# Designing a nanobody against RecX

The target was the regulatory protein RecX from Planctobacterium marinum: MLIDDSPDKQLSQIREAAIRLLARREHSQQELLRKLLQKGFAAQLCETALADLQAQGYQSDLRFAQMFIRSRAAKFYGPGRITDELRQHQVVSSDSQKAMQEADIDWFELCKDALLRKFRSGTSDDWQVRQKQKRYLWQRGFSEDQIQYALNPD

The starting nanobody, numbered sequentially along its chain, was: QVQLQESGGGLVQAGGSLRLSCAASGHSISTYDMGWFRQAPGKEREFVGAIYSRFRVPSYADSVKDRFTISRDNAKNTVYLEMNNLKPEDTAVYYCAATRDGLVNLLIAENYDYWGQGTQVTVSS

Predicted starting complex, target first:
Amino acid sequence: MLIDDSPDKQLSQIREAAIRLLARREHSQQELLRKLLQKGFAAQLCETALADLQAQGYQSDLRFAQMFIRSRAAKFYGPGRITDELRQHQVVSSDSQKAMQEADIDWFELCKDALLRKFRSGTSDDWQVRQKQKRYLWQRGFSEDQIQYALNPD
Amino acid sequence: QVQLQESGGGLVQAGGSLRLSCAASGHSISTYDMGWFRQAPGKEREFVGAIYSRFRVPSYADSVKDRFTISRDNAKNTVYLEMNNLKPEDTAVYYCAATRDGLVNLLIAENYDYWGQGTQVTVSS
């Protein structure tokens, strides 16, 4: 026997599911919607409940971006990759830029720390090793000037 | 109004794969939520999975999660069900279904307005 799927019952179930997810951590609007839709709820009702939760302040893309940036930087990811990941979450660029600016992270020092955590002996004169170091930092999303700062410790 | 026809069924050994197609005619499926259901002999029709018209977000029954993949191609007016690691328990007639009522739960067969004739899938051990 299937559970009552009336619009009012679905809205209650959707709200409960969304609040449980948000209690664990911030979610982007797109991530939260995706998880609600995966449960099979009516699409219009998911959108209605999400709009209500946003209006009430339970969900915020800005707060998601603020949490996301700090979490990714703590794992030594660079600003380029973090910005790309926020775009994949469909966070508008104004929120991403505001959250990035407010984080006040020294990306040059973070890039150096990322190098030293991965390559304990630091920089190298070996061309193949330096190419690996550059590729690693590039893939983590650091800019060319940040990479040069990390590789040339004066 | 929309007419659905499944294809791609057949006999396959356990552990094998099949790809089902649901070709639509009469109307574009771009505004329809699409579902796959199956019915084994002597059993009620059961939910397999669904995909929304406005979102490329699938939903799956627990019994097929991670083994089955639903996709849609609006340009070809077709929905697909890729079935991997098939088990004898997957033996059933598979039905494609459609609805455009945005207020209904997609797990419930009675909420779908249009149905195909079905295609047989038989998984032998």

All structures and effects on binding described here were predicted by computation, and none was measured in an experiment.

## CDR2 beside the target's Glu47

Step 1, the nanobody mutation F55Y, was predicted to strengthen binding. Phe55 in CDR2 had rested against the target's Leu33, Leu37 and Ala43. Tyrosine kept those contacts and also met the target's Glu47, with which it formed a hydrogen bond. Its ring probably suited the nonpolar patch while its hydroxyl served the neighbouring carboxylate.

Elsewhere, the binder's Tyr52 gained contact with target Gly40, Ile108 reached target Ile3, and the Leu103 backbone bonded to target Gln10. Val57 lost its contact with target Gln38, and Gly102 its backbone hydrogen bond to target Gln44. This variant became the working design.

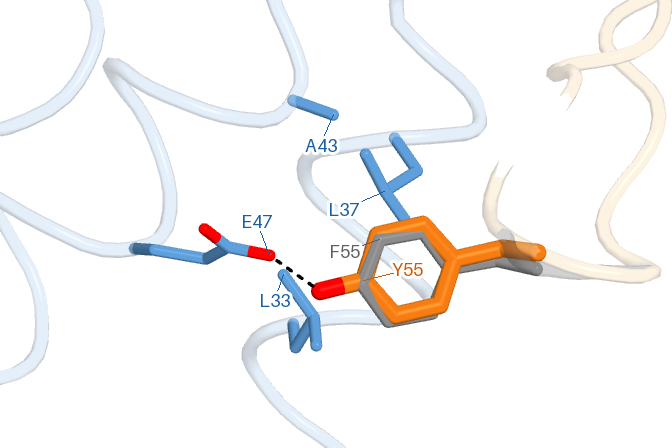
F55Y is shown with the old side chain in gray, the new one in orange, and the target's Leu33, Leu37, Ala43 and Glu47 in blue. In every panel, a dashed line is a polar contact in that particular model; some don't hold up in repeat predictions, and the text doesn't count them.

## The two loops along the target's Leu37 to Glu47

In step 2, G102E was expected to hurt greatly. Gly102 in CDR3 had only grazed the target's Ala42, Ala43 and Gln44, and with glutamate the nanobody could not be placed reliably. There may have been little room for a side chain, or the loop may have needed glycine's flexibility.

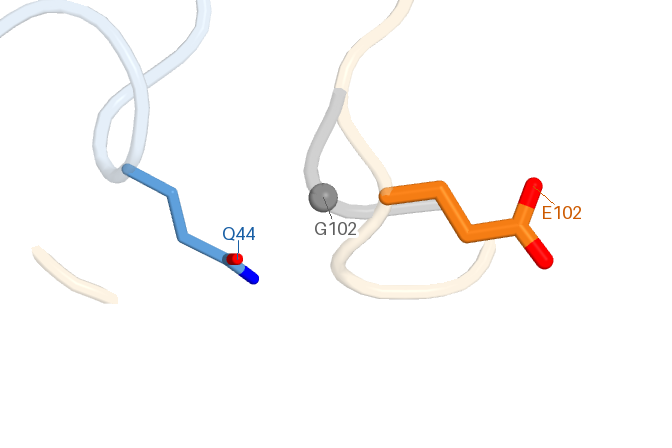
G102E is overlaid on the earlier pose beside the target's Gln44.

Step 3 combined R54Q+G102R+L107E and was predicted to weaken binding sharply. The binder's Arg54 had formed a salt bridge with target Glu47, which neutral glutamine could not reproduce, and Leu107 had lain against target Gly40. Gly102 was also replaced again. No dependable complex emerged, and the damage could not be assigned to one mutation.

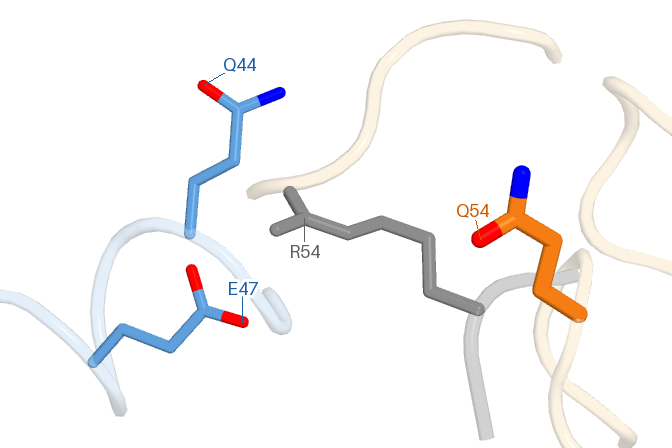
R54Q is drawn on the earlier pose with the target's Gln44 and Glu47.

Y52R+L107H+E110L, in step 4, was expected to hurt badly. Tyr52 in CDR2 had hydrogen-bonded to the target backbone at Leu37 and Phe41 while nestling against Leu37, Gly40 and Ala43. The binder's Leu107 had also met that glycine, whereas Glu110 had no lasting partner. The variant's position was uncertain, and the three effects could not be separated.

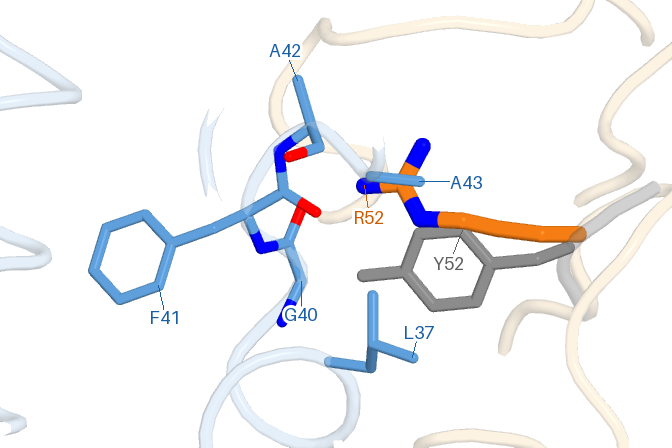
Y52R is superimposed on the earlier pose among the target's Leu37, Gly40, Phe41 and Ala43.

Step 5 made Y52R alone, which was predicted to weaken binding severely. This mutation was thus enough to leave the complex without a credible arrangement. A flexible, charged arginine presumably could not replace a flat ring that both covered the surface and held a hydroxyl against the target backbone.

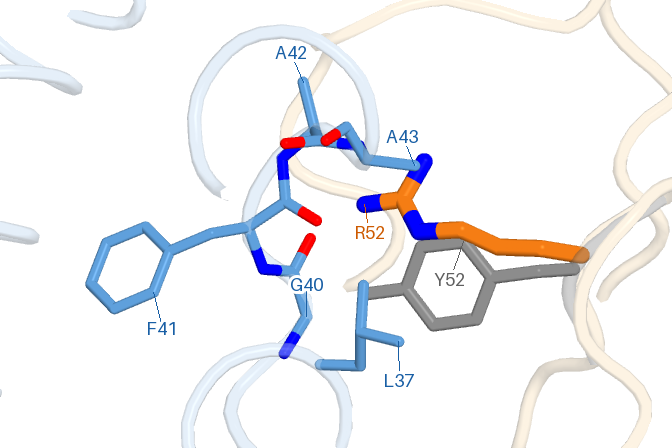
Y52R is set on the earlier pose near the target's Leu37 and Gly40 to Ala43.

## CDR3 near the target's Asp5 and Gly40

For step 6, N105R was expected to hurt considerably. The binder's Asn105 had bonded to target Asp5 through its own backbone. Although arginine might seem a natural partner for aspartate, no trustworthy binding mode resulted. The shorter asparagine may have supported the shape of the loop.

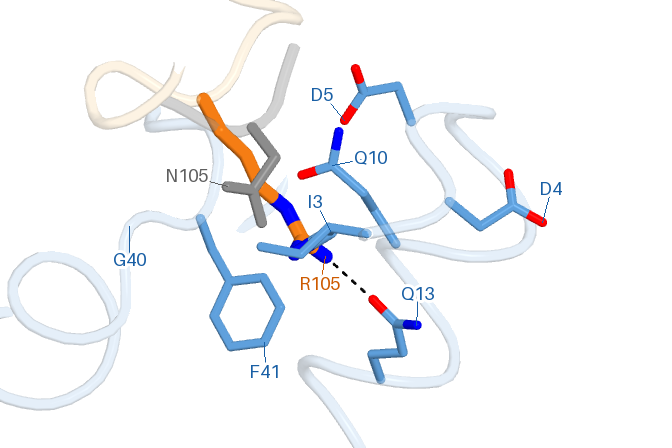
N105R appears with target residues including Ile3, Asp5, Gln10 and Gly40.

The mutation in step 7, R100S, was predicted to weaken binding greatly. The binder's Arg100 had made no persistent contact with RecX, yet the serine variant could not be positioned with confidence. The contacts did not explain this result.

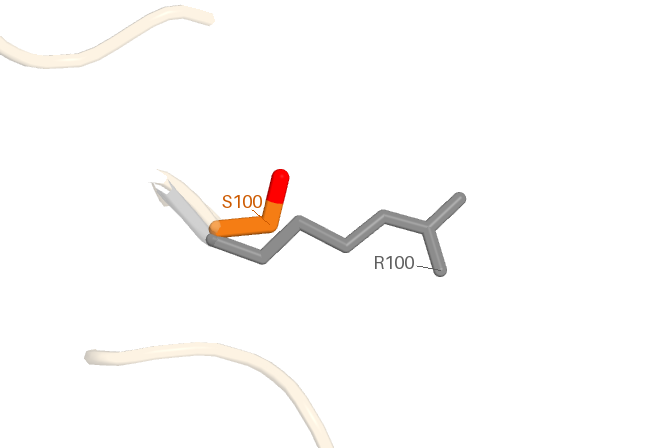
R100S is overlaid on the earlier pose, with no target residue near enough to draw.

Step 8 introduced L106E, which was expected to hurt substantially. The backbone of the binder's Leu106 had hydrogen-bonded to that of target Gly40. Glutamate could in principle make the same bond, but it yielded no reliable complex, suggesting that a negative charge was poorly accommodated here.

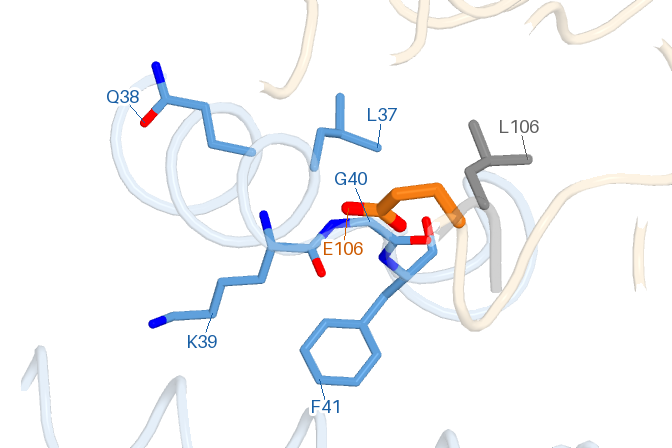
L106E is placed on the earlier pose alongside the target's Leu37 to Phe41.

Together, G102E+N105R+L106V in step 9 were predicted to weaken binding markedly. The backbone bonds from binder positions 105 and 106 to target Asp5 and Gly40 could no longer be assessed, because the placement was uncertain. G102E and N105R had each been damaging alone, so little could be learned about valine.

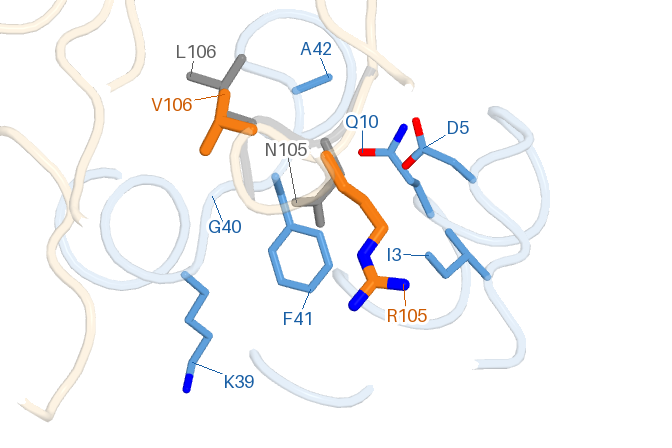
N105R and L106V are drawn on the earlier pose near the target's Asp5, Gln10, Lys39 and Gly40.

## CDR2 and CDR3 around the target's Gln38 to Phe41

In step 10, Y52M+Y55F+V104Y was expected to hurt heavily. It removed the binder's Tyr52 ring and the Tyr55 hydroxyl that had served target Glu47. It also enlarged Val104, which had only brushed target Asp5, Gln10, Gly40 and Ala42. Lost hydrogen bonds and crowding were both plausible causes, but there was no convincing structure to inspect.

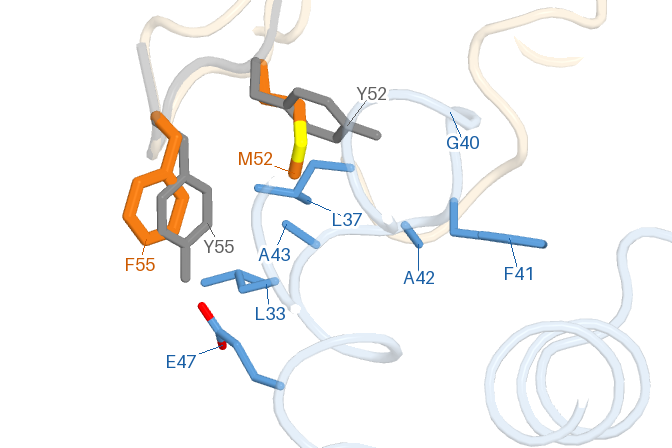
Y55F and Y52M are superimposed on the earlier pose with the target's Leu33, Leu37, Phe41 and Glu47.

Step 11, S53R+P58T+N105E, was predicted to weaken binding steeply. In the binder, Ser53 had lacked a steady partner, Pro58 had lightly touched target Gln38, and the Asn105 backbone had bonded to target Asp5. Glutamate might have been repelled by that aspartate, although the variant had no dependable placement and none of its mutations was tested alone.

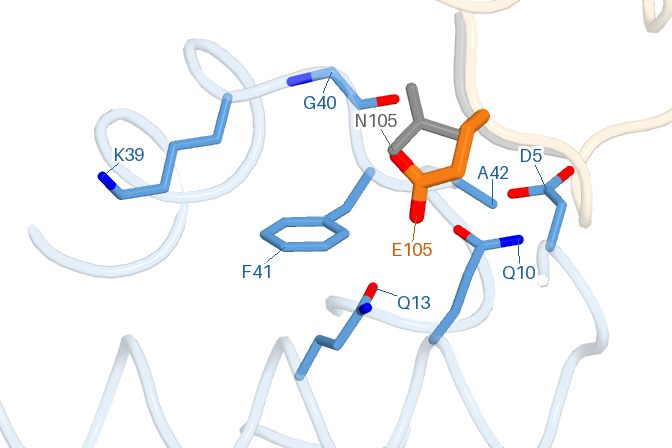
N105E is set on the earlier pose near the target's Asp5, Gln10 and Gly40.

Step 12, P58T+L106V+L107N, was predicted to strengthen binding. The binder's Thr58, like proline before it, only skimmed target Gln38. Val106 kept the backbone hydrogen bond to target Gly40 and now also fitted against that residue. Asn107 exchanged leucine's contact with Gly40 for a hydrogen bond to the backbone of target Lys39.

Nearby, the binder's Val57 regained target Gln38 and Asn105 settled against Gly40, while Tyr55 lost touch with target Ala43. A compact nonpolar residue and a small amide may have suited the accessible backbone around Gly40, though no single mutation could be credited. All three joined F55Y in the working design.

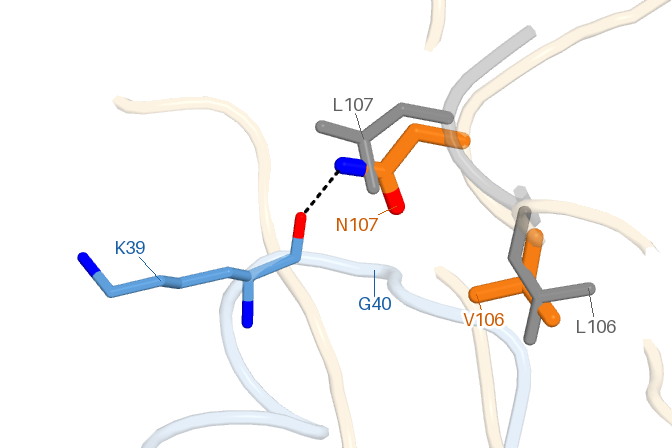
L107N and L106V are shown beside the target's Lys39 and Gly40.

Repeated on this background in step 13, G102E was again expected to hurt greatly. The binder's Gly102 had by now recovered its backbone hydrogen bond with target Gln44, and glutamate once more left the complex unresolved. This reinforced the inference that the close approach favored glycine.

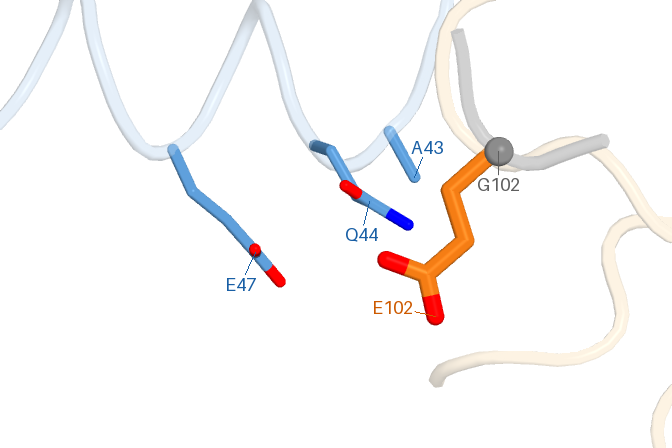
G102E is overlaid on the earlier pose with the target's Ala43, Gln44 and Glu47.

Y52L+G102R+N111G, step 14, was predicted to weaken binding severely. The binder's Tyr52 had been bonding to the target backbone at Leu37, Gly40 and Phe41, which a leucine side chain could not do. Gly102 had bonded to target Gln44, and Asn111 to target Asp5. With all three altered and no reliable structure, their shares of the loss remained unknown.

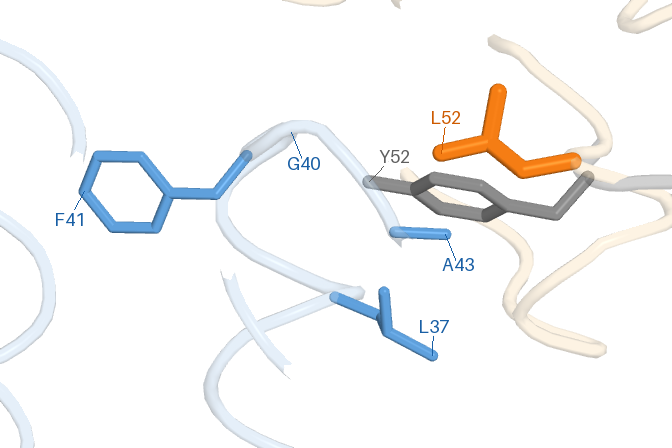
Y52L is placed on the earlier pose among the target's Leu37, Gly40, Phe41 and Ala43.

Step 15 brought Y52L+S59W+N105I and was expected to hurt badly. The binder's Ser59 had sat against target Gln38 and bonded to its backbone, while Asn105 had contacted target Asp5 and Gly40. The variant found no clear position. Bulkier, more hydrophobic residues may have fitted poorly, but losing Tyr52 could also have accounted for the result.

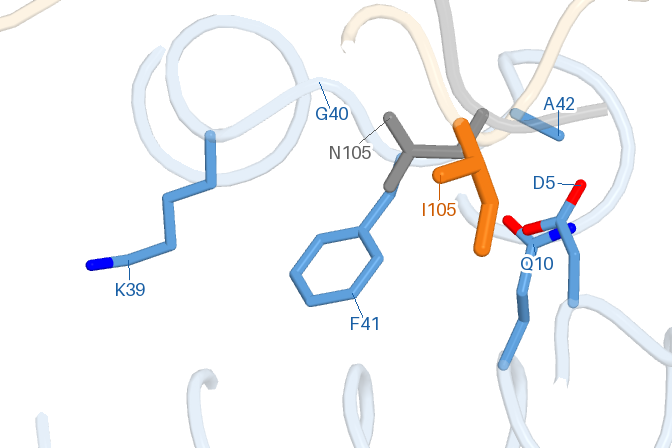
N105I is drawn on the earlier pose near the target's Asp5, Gln10 and Gly40.

In step 16, R56N was predicted to leave binding about the same. Neither arginine nor asparagine at this CDR2 position engaged RecX consistently, which probably explained the indifference. The mutation was not carried forward.

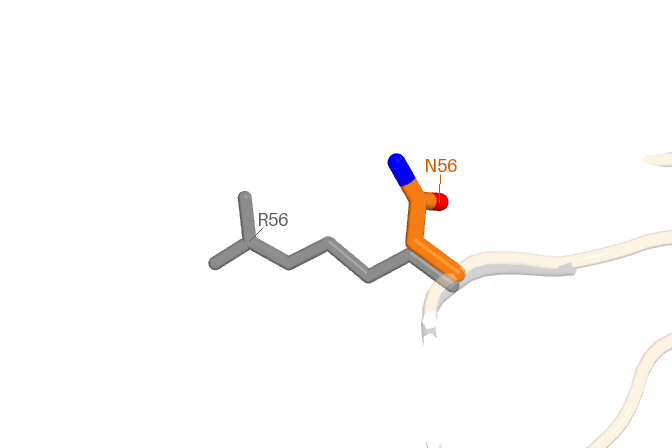
R56N is shown with no target residue close enough to draw.

## The interface as a whole

The best design carried F55Y+P58T+L106V+L107N and was predicted to bind far better than the starting nanobody, with moderate confidence in its modelled interface.

Its sequence was: QVQLQESGGGLVQAGGSLRLSCAASGHSISTYDMGWFRQAPGKEREFVGAIYSRYRVTSYADSVKDRFTISRDNAKNTVYLEMNNLKPEDTAVYYCAATRDGLVNVNIAENYDYWGQGTQVTVSS

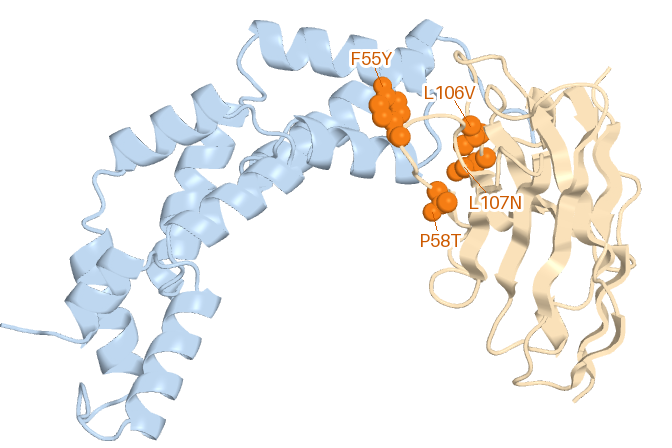
The final complex is shown with RecX in pale blue, the nanobody in pale orange, and the side chains that differ from the start as orange spheres.

In CDR2, the predictions favored aromatic rings able to form hydrogen bonds: Tyr52 against the target backbone at Leu37, Gly40 and Phe41, and Tyr55 against target Leu33, Leu37 and Glu47. The best design also retained positive Arg54 opposite Glu47, with nonpolar Val57 and small, polar Ser59 beside target Gln38, although these were not tested individually.

In CDR3, they favored glycine at 102 and asparagine at 105, with compact Val106 and polar Asn107 supported as a group alongside Thr58. Nonpolar Leu103 lay against target Gln44 and Leu45, Ile108 met target Ile3 and Asp5, and Asn111 bonded to Asp5. The predictions disfavored arginine at binder positions 52 and 105, glutamate at 102 and 106, and serine in place of Arg100. Overall, they favored neutral, close-fitting residues around the target's Gly40 that preserved hydrogen bonds to its backbone.